Student: The target is the proteinase inhibitor I42 chagasin domain-containing protein from Methylocystis.

Target sequence: MVREMAIAALLLASPALADETLRLRPGASTTLRLSETPSTGYTWRLDTAASAGLDHLQIVDGGHQRGKNLPGAPGQRLWTLRARTPGTATIRFAYQRPWEPDPVETRAVVVEISP

Starting nanobody: QVQLVETGGGLVQPGGSLRLSCTASGFTFDDSAMNWVRQAPGKGLEWLSGITVGGLITYYADSVKGRFTISRDNAKNTLYLQMNSLQPDDTAVYFCAKGYHVYDGGGWGFGAMDYWGQGTQVTVSS

Here is the predicted structure of the unmutated complex.
């Protein structure tokens, strides 16, 4: 039996490896939680230029939810996705300092919207 | 009781600058996304700018991008709007508002304003 592996895809996605597929009906919502430590200057942003199909969604920036009540402790960046119309969206998030040109981490989330 | 009080408006010549302030009370300011909106005479509300809880991400309407700068000082419960290169079309009552930011495929904006102040008048005229 021949092993079928997507080795090259996995290697090519590092350091940007973070794929997740969500399935929603039109009108449904879900909340993504991305770990961040904003006291370091790094925060998640929606990369609209690298994204596709965003017209199928409404995306709410829910902001930072603090975790532990300790200085410098990580928390969660909240993104609520609201499915509007059938289709596929690929949402790309970038973790970076806003004044720096390149992210240090990215995440891609594919949203399949079907009745 | 939630209160938002805008100050810093006034009369300014075209090309001039003003800095607006908004002092907040009655809620946890540093847990809230904040916005500036304006209403020109005879017009509806226009969202101008927003800033996230930690202040690291800012959003701007195309009409003010490059001229206006939003900032916040969470220790003072104060929101700011630095307005440069003011034009007669910027004449309006300016409000600060508490509310989340939303992307709808066409651009950034805010979903719903929970609370806003009474506003401060800005007049740009010779």
């Amino acid at each position: 039996m021949v092993r079928e592996m997507a080795i090259a895809a996995l290697l090519l996605a590092s350091p940007a490896l973070a794929d997740e597929t969500l399935r929603l009906r039109p009108g449904a919502s879900t909340t993504l939680r991305l770990s961040e430590t904003p006291s370091t200057g790094y925060t998640w942003r929606l990369d609209t230029a690298a994204s596709a199909g965003l017209d199928h969604l409404q995306i709410v920036d829910g902001g930072h939810q603090r975790g532990k009540n300790l200085p410098g402790a990580p928390g969660q960046r909240l993104w609520t996705l609201r499915a509007r119309t059938p289709g596929t969206a690929t949402i790309r998030f970038a973790y970076q300092r806003p004044w720096e040109p390149d992210p240090v981490e990215t995440r891609a989330v594919v949203v399949e919207i079907s009745p | 009781q939630v209160q938002l009080v805008e100050t810093g408006g006034g009369l300014v010549q075209p090309g001039g600058s003003l800095r607006l302030s908004c002092t907040a009370s009655g809620f946890t300011f540093d847990d809230s996304a904040m916005n500036w909106v304006r209403q020109a005479p005879g017009k509806g509300l226009e969202w101008l700018s927003g800033i996230t809880v930690g202040g690291l991400i800012t959003y701007y309407a195309d009409s003010v991008k490059g001229r206006f700068t939003i900032s916040r000082d969470n220790a003072k419960n104060t929101l700011y709007l630095q307005m440069n290169s003011l034009q007669p079309d910027d004449t309006a009552v300016y409000f600060c508002a508490k509310g989340y930011h939303v992307y709808d495929g066409g651009g950034w904006g805010f979903g719903a304003m929970d609370y806003w102040g009474q506003g401060t008048q800005v007049t740009v005229s010779s």

All structures and binding effects discussed here are computed predictions, not measurements.

The first mutation is H101L in the binder's CDR3, where the histidine makes a backbone-to-backbone hydrogen bond with target D61. Does H101L improve predicted binding, or is it a liability?

Tutor: It improves it, and this variant becomes the parent. Leucine keeps the backbone bond, while binder L56 loses contact with target G41. These contacts don't explain the gain.

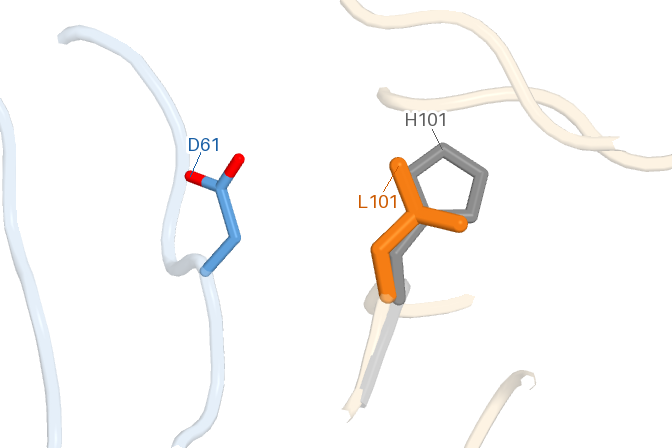
H101L beside target D61, with the old side chain gray, the new one orange and target residues blue. These views use one predicted model apiece and draw its polar contacts as dashes; the discussion ignores those that don't recur across predictions.

Student: In the binder, L56 of CDR2 grazes target P98, V102 rests against target Q58, and G109 has no stable contact. Is the L56D/V102I/G109R variant worth pursuing for binding?

Tutor: No, it is predicted to bind far worse, and no reliable pose emerges. The new charges or added bulk may be responsible, but the three effects can't be separated here.

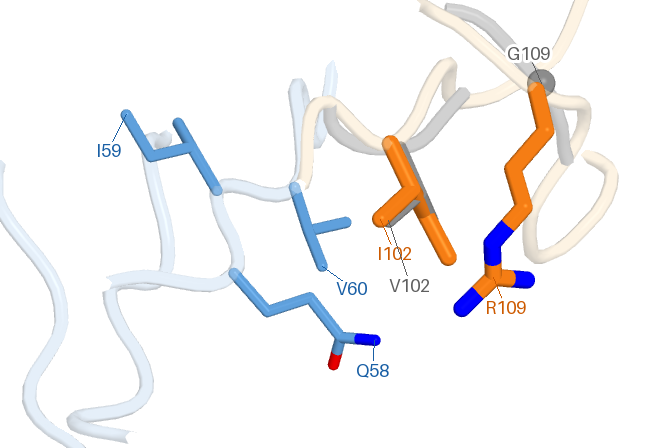
V102I and G109R with target Q58, I59 and V60.

Student: The parent's D30 and D31, in CDR1, make no lasting contact. Its Y103 lies against target L46, T48 and L54, and shares a backbone hydrogen bond with target I59. Briefly: D30E/D31E/Y103F and predicted binding?

Tutor: Impairs it. Phenylalanine retains the tyrosine's contacts, and neither glutamate finds a steady partner. The cost could lie in the missing hydroxyl or the longer acidic side chains; the contacts don't settle it.

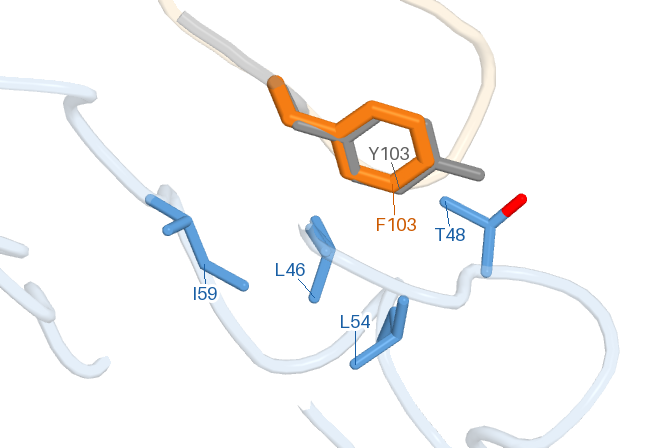
Y103F with target L46, T48, L54 and I59.

Student: Binder Y59, in CDR2, only brushes target D61 in this parent. Would Y59W help or hurt the interaction?

Tutor: Hurt, and badly, by the prediction. The variant has no dependable placement on the target. Tryptophan is larger and lacks the hydroxyl that tyrosine can offer an aspartate, so either difference may matter.

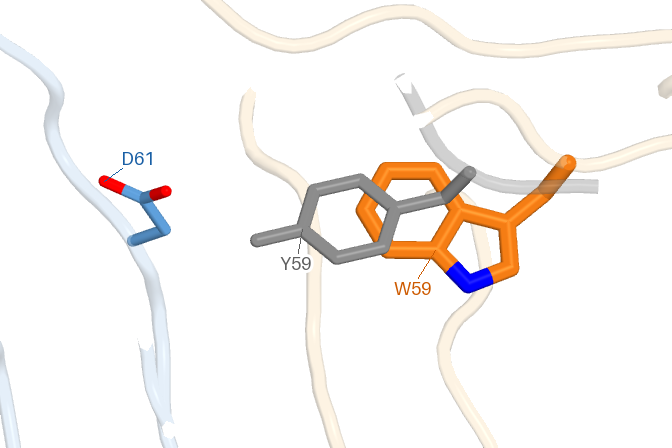
Y59W beside target D61.

Student: Binder G54 has no steady partner, L56 skims target P98, and Y103 sits against target L46, T48 and L54. Could G54N/L56V/Y103W give the binder a tighter hold?

Tutor: No, a much looser hold is expected, with no trustworthy pose to inspect. Y103W is a natural suspect because it alters the most engaged residue, although this variant doesn't isolate it.

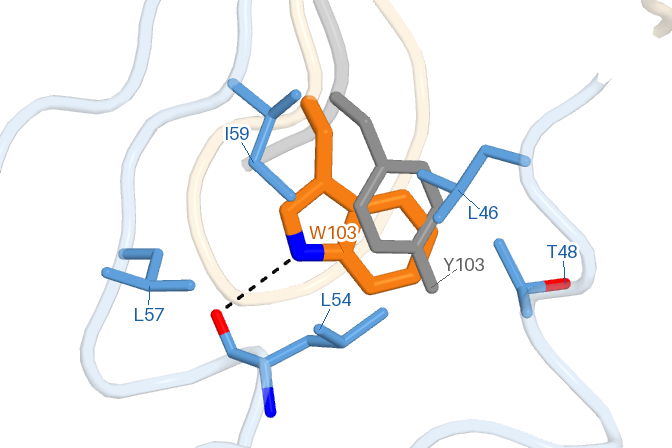
Y103W from the triple variant, with target L46, T48, L54, L57 and I59.

Student: Take that mutation alone, replacing the tyrosine that makes this packing and the backbone bond to target I59. Is binding gained or reduced with Y103W?

Tutor: Greatly reduced in the prediction, again without a reliable pose. Tryptophan is enough to do the damage, probably because its double ring is too big for this largely nonpolar patch. That leaves the effects of G54N and L56V unknown.

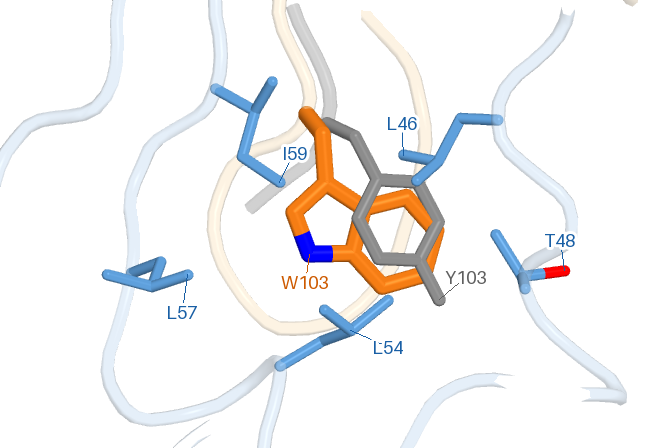
Y103W alone, with target L46, T48, L54, L57 and I59.

Student: Back to binder L56 and its faint contact with target P98. Does L56D alone improve binding, or is it a liability?

Tutor: It's a predicted liability. The aspartate meets target T43 and forms a salt bridge with target R77, yet the variant falls behind the parent. Stripping water from a carboxylate is costly, and the new ion pair may not repay that cost.

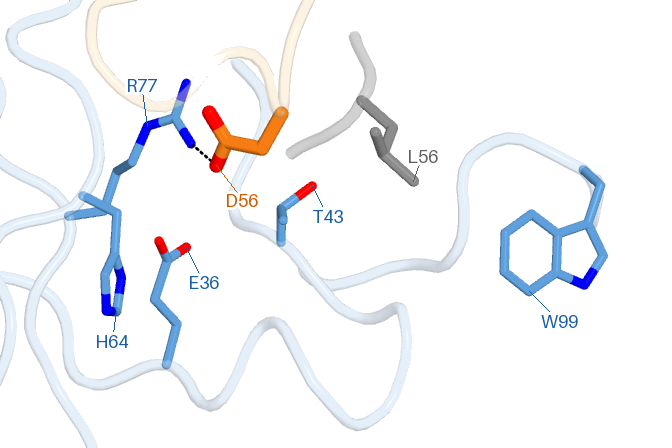
L56D with target E36, T43, H64, R77 and W99.

Student: Binder T52, in CDR2, just reaches target D61 and R77. Is the T52I variant worth pursuing?

Tutor: Yes, it is predicted to bind far better, so the parent now carries T52I/H101L. Isoleucine packs against target D61 and G63. Nearby, binder V53 gains contact with target P38 and R77, and binder L56 with target G41. The larger, nonpolar side chain seems to seat this stretch of CDR2 more snugly.

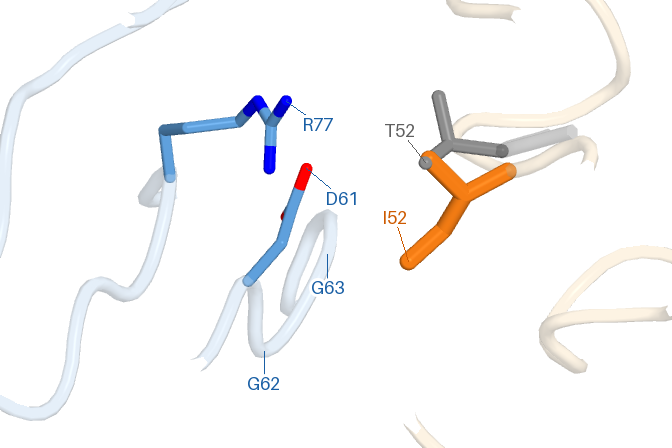
T52I with target D61, G62, G63 and R77.

Student: Binder L101 still bonds through its backbone to target D61. Briefly: the reversion L101H and predicted binding?

Tutor: Impairs it, so leucine stays. The backbone bond survives, but binder I52 no longer packs against target D61. Since either residue supplies that bond, leucine's advantage may be indirect, perhaps through the positioning of its neighbors.

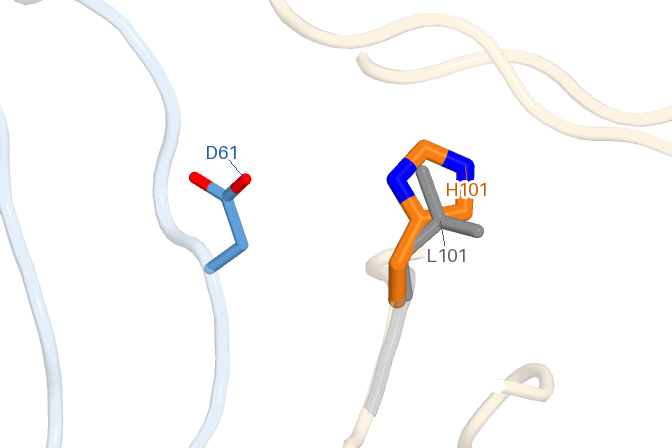
L101H beside target D61.

Student: Binder Y59 now touches and hydrogen-bonds to target D61. Binder Y103 keeps its usual contacts, and G105 lightly meets target L54, D55 and L57. Would Y59R/Y103E/G105L help or hurt?

Tutor: Hurt severely, in the model, and no convincing pose remains. Putting a charge where an aromatic ring lies against leucines is a plausible cause, though losing the other tyrosine or the flexible glycine could contribute.

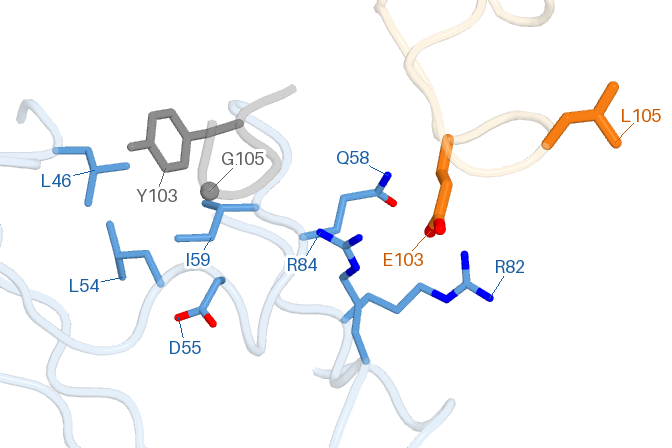
Y103E and G105L laid onto the parent's pose, with target residues including L46, L54, D55 and I59.

Student: Binder S32, in CDR1, has no persistent contact with the target. Could S32Y give a tighter hold?

Tutor: No, the computed hold is much looser. The tyrosine finds no steady partner either, while binder V53 loses target P38 and R77, and binder L56 loses target W99. A bulky ring here may disturb CDR2, which would show how a residue outside the interface can still matter.

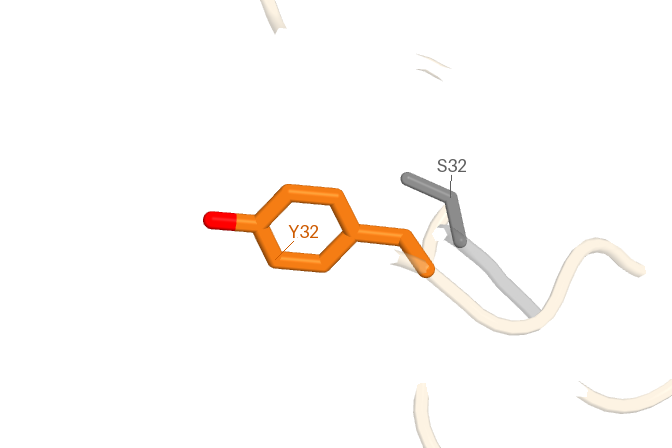
S32Y, with no target residue near enough to be drawn.

Student: In CDR3, L101 has its backbone bond to target D61, D104 has a backbone hydrogen bond to target R84, and G105 grazes target L54, D55 and L57. Is binding gained or reduced with L101Y/D104Q/G105F?

Tutor: Sharply reduced, according to the prediction, which cannot place the binder with confidence. Two added rings might crowd the loop, and a negative charge also disappears, but no single mutation can be blamed.

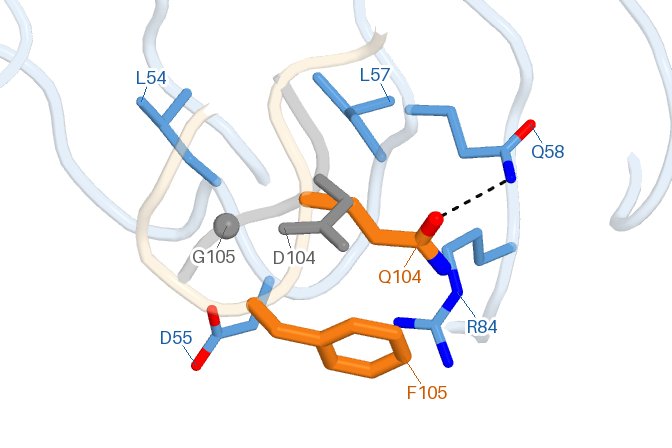
D104Q and G105F with target L54, D55, L57, Q58 and R84.

Student: Binder V53 leans on target P38 and R77. Does V53G improve binding, or is it a liability?

Tutor: Neither; it's predicted to be about neutral, and the parent keeps valine. Glycine trades that packing for a backbone-to-backbone hydrogen bond with target H64, while binder L56 loses target W99. The gain and losses may roughly cancel.

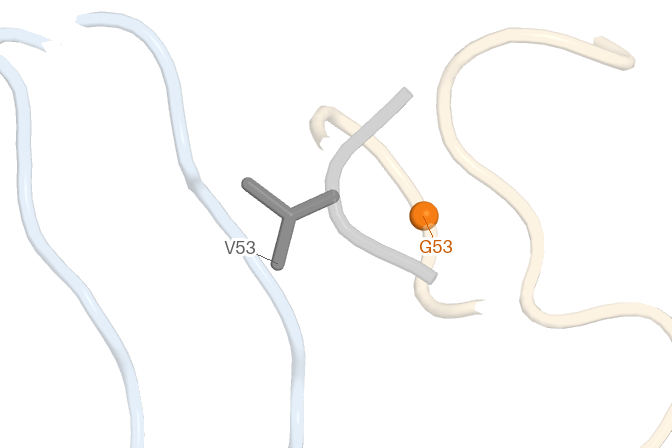
V53G, with the parent laid onto the new pose and no target residue near enough to be drawn.

Student: Binder G54 in CDR2 and F110 in CDR3 have no regular target contacts, while L101 bonds to the backbone of target D61. Is the G54T/L101H/F110P variant worth pursuing?

Tutor: Yes, it is predicted to bind better, and it becomes the parent. T54 packs against target P38 and H64, H101 keeps the backbone bond, and P110 makes no steady contact. Binder V53 gains target H64 but loses P38, and binder I52 loses its packing against target D61 and G63. Threonine's contacts may help, or proline may stiffen CDR3, but neither is isolated. L101H is unfavorable alone, so it may simply be carried along.

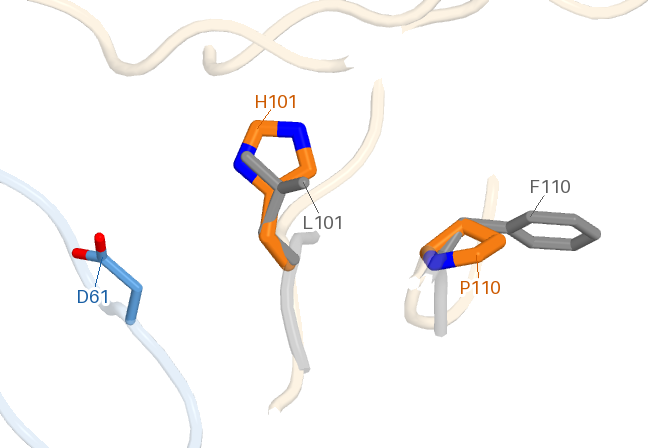
L101H and F110P with target D61.

Student: In this parent, binder Y59 hydrogen-bonds to target D61. Briefly: Y59W and predicted binding here?

Tutor: Impairs it heavily. Tryptophan holds no stable contact, and binder T54 loses target H64. A new salt bridge between binder D30 and target R66 doesn't compensate. With the same result in two parents, the position seems to favor tyrosine's size and hydroxyl.

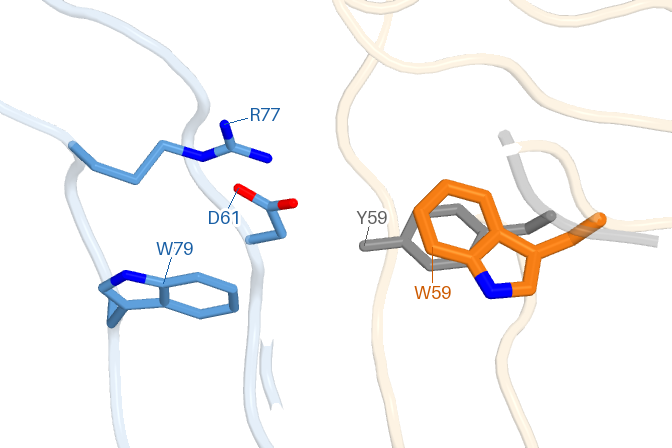
Y59W with target D61, R77 and W79.

Student: Binder L56 now nestles against target P38, G41 and T43. Would L56D help or hurt in this setting?

Tutor: Hurt, with a large predicted loss. Aspartate only skims target T43 and P98. Binder V53 and T54 both lose target H64, and T54 also loses target P38. Leucine is more engaged in this parent, which may be why the penalty is greater than before.

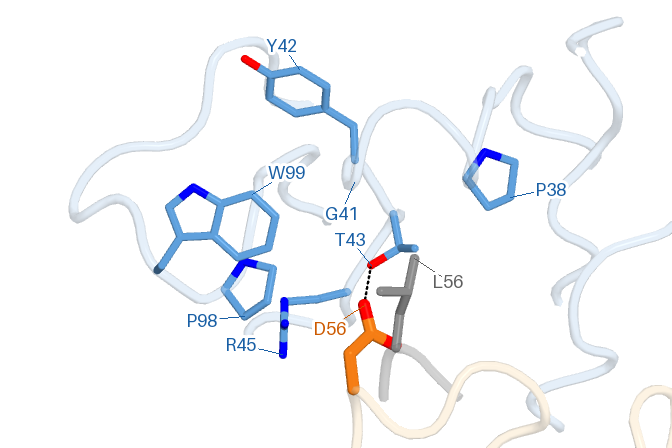
L56D with target residues including P38, G41, T43 and P98.

Student: Which design comes out best overall?

Tutor: The one carrying T52I/G54T/F110P relative to the start, with position 101 back at histidine. It is predicted to bind far better than the starting nanobody, and its interface is modelled with confidence.

Final sequence: QVQLVETGGGLVQPGGSLRLSCTASGFTFDDSAMNWVRQAPGKGLEWLSGIIVTGLITYYADSVKGRFTISRDNAKNTLYLQMNSLQPDDTAVYFCAKGYHVYDGGGWGPGAMDYWGQGTQVTVSS

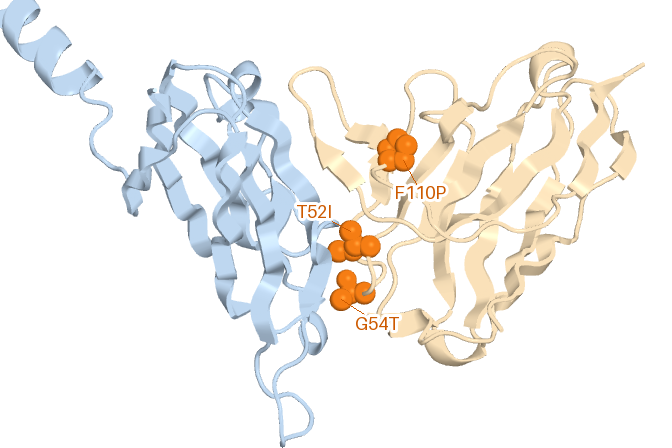
The final complex, with the target pale blue, the binder pale orange and the side chains of T52I/G54T/F110P as orange spheres.

Student: So what does this target want from a binder?

Tutor: The predictions favor a CDR3 that pairs with a target strand, through backbone bonds from binder 101 to target D61 and from binder 103 to target I59. Tyrosine suits 103, lying against target L46, T48 and L54. At 101, leucine beats histidine when compared alone, though both make the bond. Binder Y100, V102 and W108 add packing, while D104 bonds to target R84 and D31 pairs with target R66, but none of these is varied alone.

In CDR2, they favor isoleucine over threonine at 52, nonpolar leucine at 56 facing target P38, G41 and T43, and tyrosine at 59 for its hydrogen bond to target D61. Position 53 tolerates glycine, and T54 and P110 are supported only in combination. They argue against aspartate at 56, even when it gains a salt bridge, against a bulky tyrosine at 32, and against enlarging either Y59 or Y103 to tryptophan.